# Side-chain edits at the interface of a minibinder and a cofactor biosynthesis protein

A valine just beyond a glycine-rich turn marked the site examined on the dinitrogenase iron-molybdenum cofactor biosynthesis protein of Candidatus Syntrophonatronum acetioxidans. A 66-residue minibinder met this surface with two helices and an acidic N-terminal loop. All structures and changes in binding described here were predicted by computation, and none was measured.

Target sequence: MTCNHKLLKNQEVKKLALVAVTSAGSQRDSNFEVRFGRSPYFILFKEGSDKLEGVPNPGVEAEGGAGVKAVQFLMDQGVKKIITGKVGPHAKSALQEGDIEVYEGTGDKVEEVIGKYNQGRLQRLF

Starting binder: EEEEEEEEEGSGPSERIRKEMTRLIIRAWKKKRRKLAEKFFKAYEKFMKTGDPKEAIEALEKVLKQ

Backbone model:
């Protein structure tokens, strides 16, 4: 695999989307958070990877427009898809403008929700 | 204080203004116009805090003149 490193790298970037899950904490066994803009953390993972990275959501600090702030952050991280529960009209507009796909998360723990996503069991909301 | 629960509250002119401000913020962010996006966000945040669309409209017009 080493002799085609450049091609594999390009395929990996284009095919394996970075996905975010709204989460109450930074760990794989953290509770799934149903609210998007005020979620304390995002758990980030590439499609097909078991590696998870929890990052704080800067949108929590906003006095207004938490969802818009969150979307700006996710765009900077290169996130293309998000798994969350509730998305208000402000966050929806931001996500659509940012071309971020939104999936409805169902489950108790983030790792459970991610498992369902990997199996294709979560509904795309927009 | 306006809710930030990501719940849909209603419709009308205020939602139109929120959508327009959101589009401007995200487009500026996409183009790496960070200072411009922050100006748009400040106008949007002020609208969200006050609930009055007049200030958001004025902020939109002010930003477009720059």
């Amino acid at each position: 695999m080493t002799c085609n490193h450049k091609l594999l790298k390009n395929q990996e970037v284009k095919k394996l989307a970075l996905v975010a899950v709204t989460s109450a904490g930074s760990q794989r066994d953290s509770n799934f958070e149903v609210r998007f803009g005020r979620s304390p953390y995002f758990i980030l993972f590439k499609e097909g990877s078991d590696k998870l990275e929890g990052v704080p959501n800067p949108g929590v600090e906003a006095e207004g427009g938490a969802g818009v702030k969150a979307v700006q952050f996710l765009m900077d991280q290169g996130v293309k898809k998000i798994i969350t529960g509730k998305v208000g009209p402000h966050a929806k507009s931001a996500l659509q403008e940012g071309d971020i796909e939104v999936y409805e998360g169902t489950g108790d723990k983030v790792e459970e929700v991610i498992g369902k996503y990997n199996q294709g069991r979560l509904q795309r909301l927009f | 204080e306006e809710e930030e629960e990501e719940e849909e509250e209603g419709s009308g002119p205020s939602e139109r203004i929120r959508k327009e401000m959101t589009r401007l913020i995200i487009r500026a962010w996409k183009k790496k116009r960070r200072k411009l996006a922050e100006k748009f966000f400040k106008a949007y945040e002020k609208f969200m805090k006050t609930g009055d669309p007049k200030e958001a409209i004025e902020a939109l017009e002010k930003v477009l003149k720059q």

Each mutant was made from, and compared with, the best design so far, called the template. Target residues are labelled as such, and all others belong to the binder.

## The helices over target V68 and Q72

Mutant 1 combined E3D, at a loop position without a steady contact, with Y44F in helix 2, where tyrosine lay against target G65 and V68. It was predicted to be a probably tighter binder than the starting design and became the template. F44 kept both contacts, D3 formed a salt bridge with target R35, and E5 gained hydrogen bonds to the target backbone, while E6 and R18 each lost a hydrogen bond. The hydroxyl appeared dispensable on this nonpolar patch, but either edit could have supplied the gain.

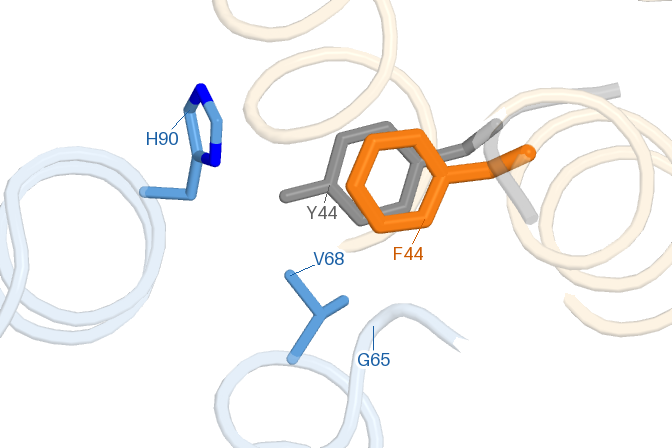
Y44F beside target G65, V68 and H90, with the old side chain gray, the new one orange and target residues blue. Here and below, any dashes link polar atoms that lie close in one sampled model; the text counts only contacts that most of the models share.

Mutant 2 carried I25S in helix 1, replacing an isoleucine that rested on target V68 and Q72. Its predicted binding was judged equivalent to the template's, and the edit was not kept. Serine hydrogen-bonded to target Q72, which may have offset the lost packing.

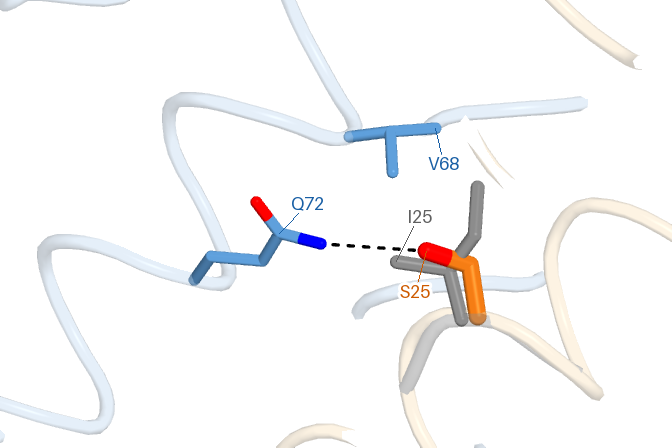
I25S with target V68 and Q72.

Mutant 3 paired I25W, at the same position, with F41L in helix 2, where phenylalanine covered target G65, V68 and K69. Modelling suggested much poorer binding. W25 lay against target V68 and K69 and hydrogen-bonded to target Q72, but L41 only grazed target K69. Loss of the phenyl ring, crowding by tryptophan, or both could have been responsible.

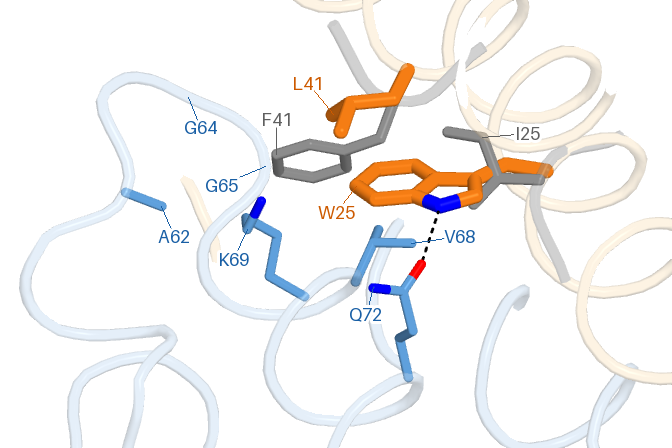
I25W and F41L with target G65, V68, K69 and Q72.

Mutant 4 introduced W29M in helix 1. Tryptophan had contacted target Q72, M75 and D76, with hydrogen bonds to target D76 and the backbone of target Q72. With this edit, the binder was expected to bind more tightly, and it became the template. M29 stayed against target Q72 and M75, and F41 now reached target Q72 as well. A flexible nonpolar chain may have let its neighbors settle, outweighing the lost hydrogen bonds.

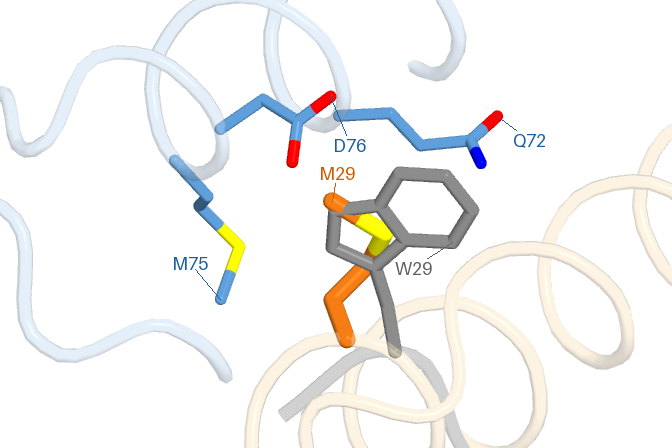
W29M with target Q72, M75 and D76.

## The target's glycine-rich turn and the binder's acidic loop

Mutant 5 combined E2Y, R27N and E45H. In the loop, E2 had touched target R38; in helix 1, R27 had formed a salt bridge with target E97; and in helix 2, E45 had lain along target E63 and G64, hydrogen-bonding to the former's backbone. The prediction flagged binding as probably far looser. The salt bridge gave way to a hydrogen bond, H45 lacked the backbone bond, and Y2 scarcely reached target R38. Removing the like charge beside target E63 apparently did not compensate for these losses.

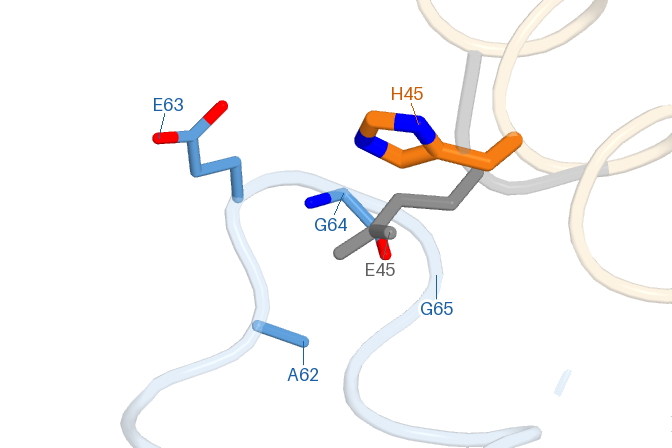
E45H with target A62, E63, G64 and G65.

Mutant 6 carried A37E, F41W and E45D, all in helix 2. A37 had skimmed target Q72, F41 had spanned target G65, V68, K69 and Q72, and E45 had held the turn. Its computed binding was judged much worse. The binder shifted, D45 paired with target K69 instead of the turn, and E37 found no steady partner. F44 left target V68, and R34 lost its salt bridge to target D76. The larger ring or shorter acid may have displaced the helix.

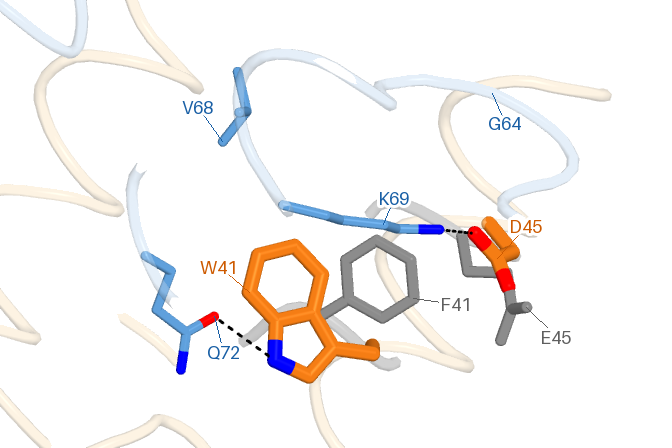
F41W and E45D with target G64, V68, K69 and Q72, the old binder superimposed on the new pose.

Mutant 7 altered the loop with E7Y and E8V. E7 had touched target P89 and hydrogen-bonded to target H90, whereas E8 only brushed target P89. The calculation suggested essentially unchanged binding, so the template stood. Y7 lay against target K86 and V87, and V8 remained peripheral, consistent with an exchange of contacts of similar value.

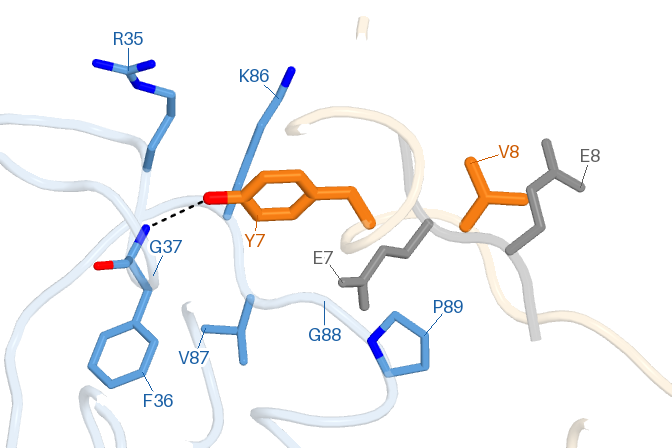
E7Y and E8V near target K86, V87, G88 and P89.

Mutant 8 combined I25G, F41Y and M48F. I25 and F41 had shared target V68 and Q72, while M48 in helix 2 met target G64 and H90. The binder was expected to bind far less tightly. G25 made almost no contact, F48 retained only target G64, and Y41 hydrogen-bonded to that glycine's backbone while leaving target G65 and Q72. Since serine had been tolerated at position 25, lost bulk there seemed an incomplete explanation. Glycine may have destabilized the helix, or the new rings may have fitted poorly.

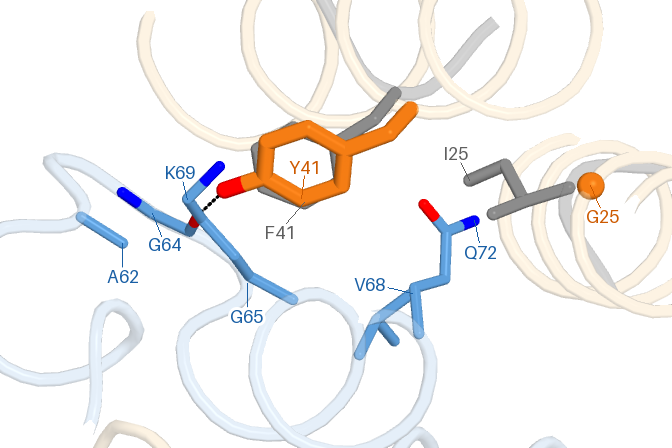
F41Y and I25G with target G64, G65, V68, K69 and Q72.

## The charged rim and adjoining surfaces

Mutant 9 carried K30H in helix 1, where lysine had touched target G98, paired with target D99 and hydrogen-bonded to the backbone of target E97. Predicted binding was probably indistinguishable from that of the template, which was retained. Histidine kept the backbone bond and nestled against target M75, G98 and D99, perhaps compensating for the salt bridge.

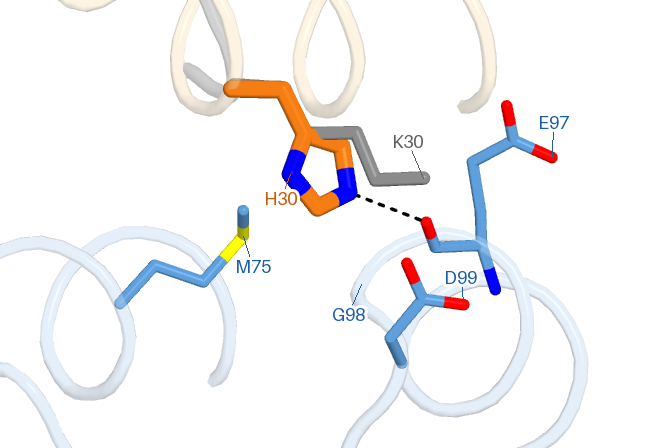
K30H with target M75, E97, G98 and D99.

Mutant 10 introduced E9L at a loop position that only grazed target P89. Its modelled binding was judged equivalent, and it was set aside. Leucine merely brushed target H90, probably burying too little surface to matter.

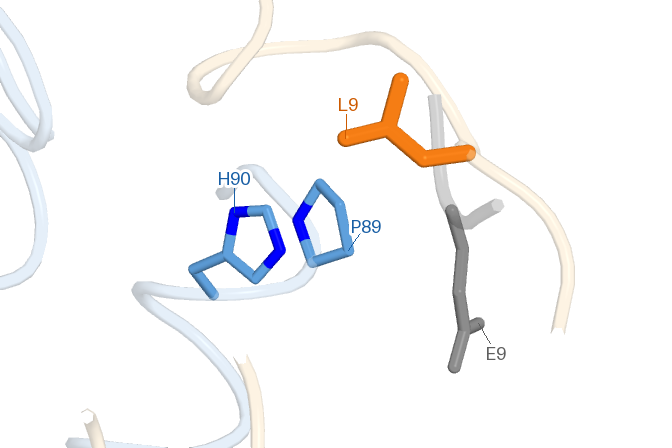
E9L with target P89 and H90.

Mutant 11 carried K49M in helix 2, removing a lysine that lay against target E63 and formed a salt bridge with it. Modelling suggested unchanged binding, and the template stayed. Methionine preserved the packing without the charge, so the ion pair probably contributed little, as is common near solvent.

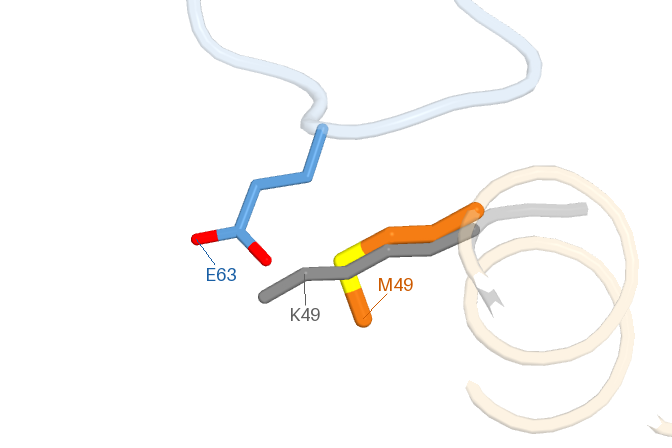
K49M with target E63.

Mutant 12 combined E2W, R34Y and F41I. E2 had touched target R38, R34 in helix 2 had paired with target D76, and F41 had covered the patch around target V68. The binder was expected to bind much less tightly. W2 had no steady partner, Y34 hardly reached target D76, and I41 kept only target K69 and Q72. I25 also left target V68. Thinner cover over that valine and the missing salt bridge were both plausible causes.

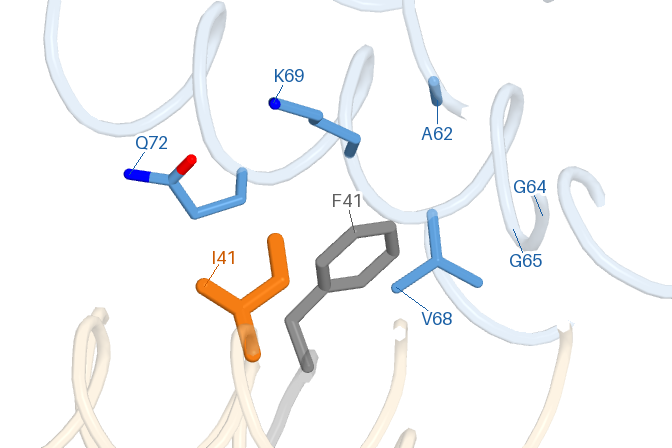
F41I with target G65, V68, K69 and Q72.

## From the binder's loop to the face around target H90 and A94

Mutant 13 carried R18Y, I26K and E45I. In helix 1, R18 had leaned on target H90 and I26 on target M75, A94 and E97, while E45 had bonded to the turn. The prediction flagged binding as probably far looser. The binder could not be placed reliably, so no new contacts could explain the result. A charge in the largely nonpolar seat of I26 was one possible cause.

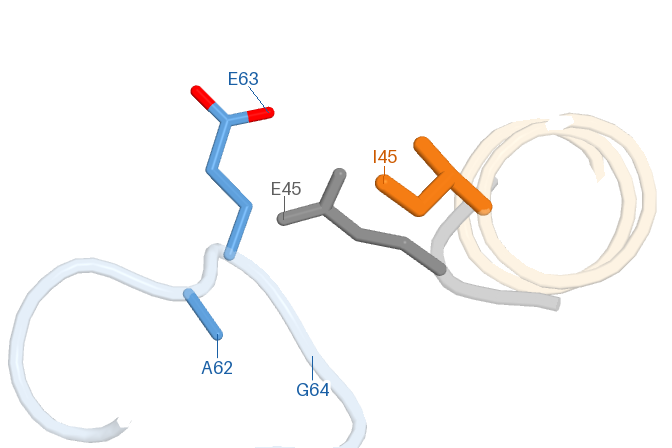
E45I with target A62, E63 and G64, the mutant superimposed on the template's pose.

Mutant 14 introduced E5W at a loop position that no longer had a steady target contact. Its predicted binding was judged equivalent, and it was not adopted. Tryptophan also found no lasting partner, suggesting that its large surface went unused.

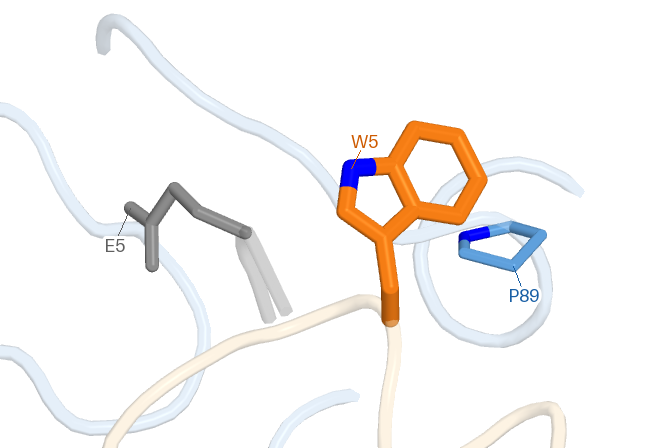
E5W with target P89, the old binder superimposed on the new pose.

Mutant 15 combined E2K, E4Q and I25L. E2 had met target R38, E4 had hydrogen-bonded to the backbone of target G88, and I25 had rested on target V68 and Q72. The calculation suggested much poorer binding. Both loop residues disengaged, and L25 kept only target Q72. Because serine at position 25 had given up target V68 without penalty, reduced negative charge near target R35 and R38 was a plausible cause, although a poor fit of leucine was not excluded.

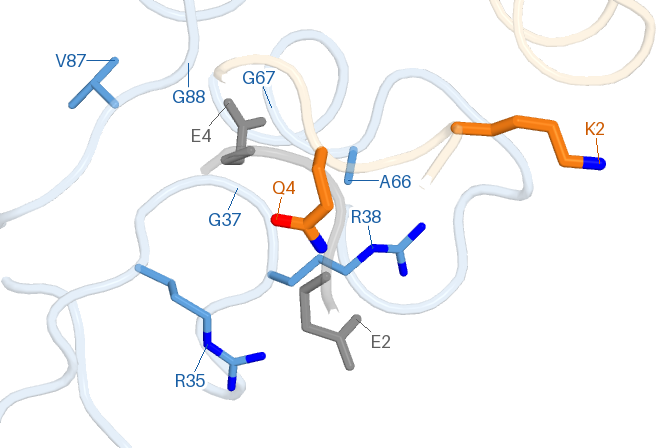
E4Q and E2K near target R35, G37, R38 and G88.

Mutant 16 carried K30R, replacing the lysine that engaged target E97, G98 and D99. The binder was expected to bind about as tightly, leaving the template unchanged. Arginine reproduced both the backbone hydrogen bond and the salt bridge, which probably explained the tie.

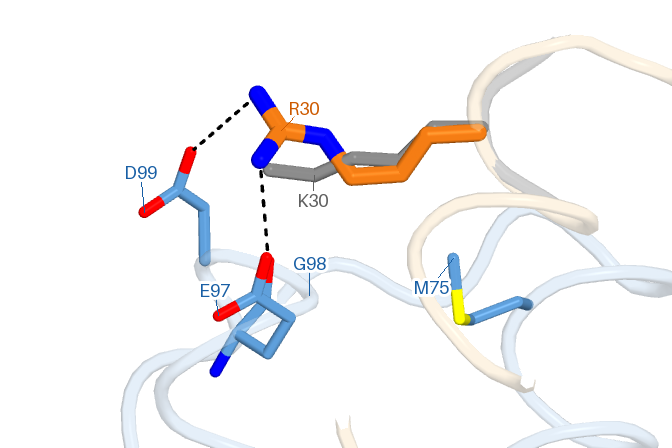
K30R with target M75, E97, G98 and D99.

Mutant 17 combined E4D, T22I and K49R. E4 had bonded to the backbone of target G88, T22 in helix 1 had touched target S93 and A94, and K49 had paired with target E63. It was predicted to be probably tighter and became the template. I22 added contacts with target V68 and H90, R49 kept the salt bridge, and D4 only grazed target G88. Broader nonpolar packing by isoleucine was a likely contributor, but no mutant isolated it.

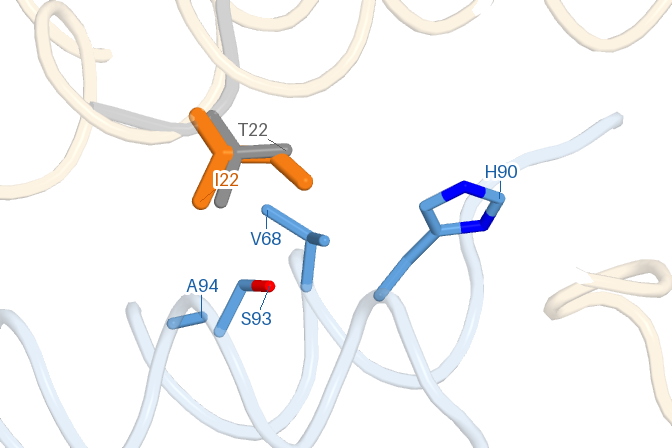
T22I with target V68, H90, S93 and A94.

## The interface as a whole

Mutant 17 was the best design overall. It carried E3D, E4D, T22I, W29M, Y44F and K49R, and was predicted to bind far better than the starting design, with a confidently modelled interface.

Final binder: EEDDEEEEEGSGPSERIRKEMIRLIIRAMKKKRRKLAEKFFKAFEKFMRTGDPKEAIEALEKVLKQ

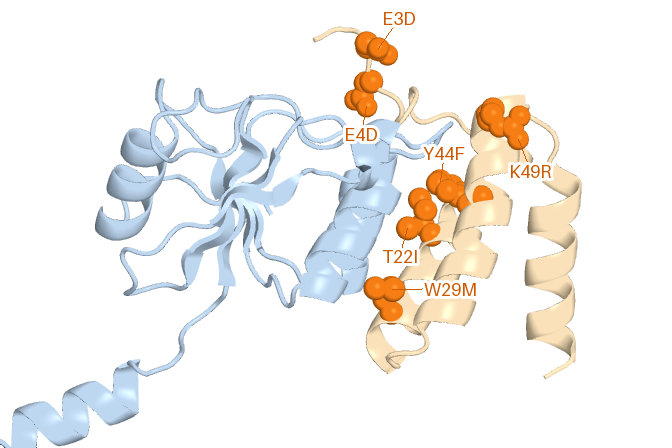
The final complex, with the target pale blue, the binder pale orange and side chains that differ from the start as orange spheres.

The predictions favored a nonpolar center, with I22, F41 and F44 around target V68, I26 against target M75 and A94, and methionine rather than tryptophan at position 29. Position 25 accepted isoleucine or serine. Around this center, the favored design placed R27 and R34 opposite target E97 and D76, E45 at the backbone of target E63, and an acidic loop near target R35 and R38. Position 30 accepted lysine, arginine or histidine, all bonding to the target backbone, and position 49 did not need a charge.

Hydrophobic replacements at loop positions 5, 7, 8 and 9 brought no predicted gain. Every mutant that replaced F41, E45 or E2 fared far worse, although always alongside other edits. With that caveat, the predictions favored keeping the phenyl ring at 41 and the glutamates at 45 and 2, and avoiding glycine, leucine or tryptophan at 25 and lysine at 26.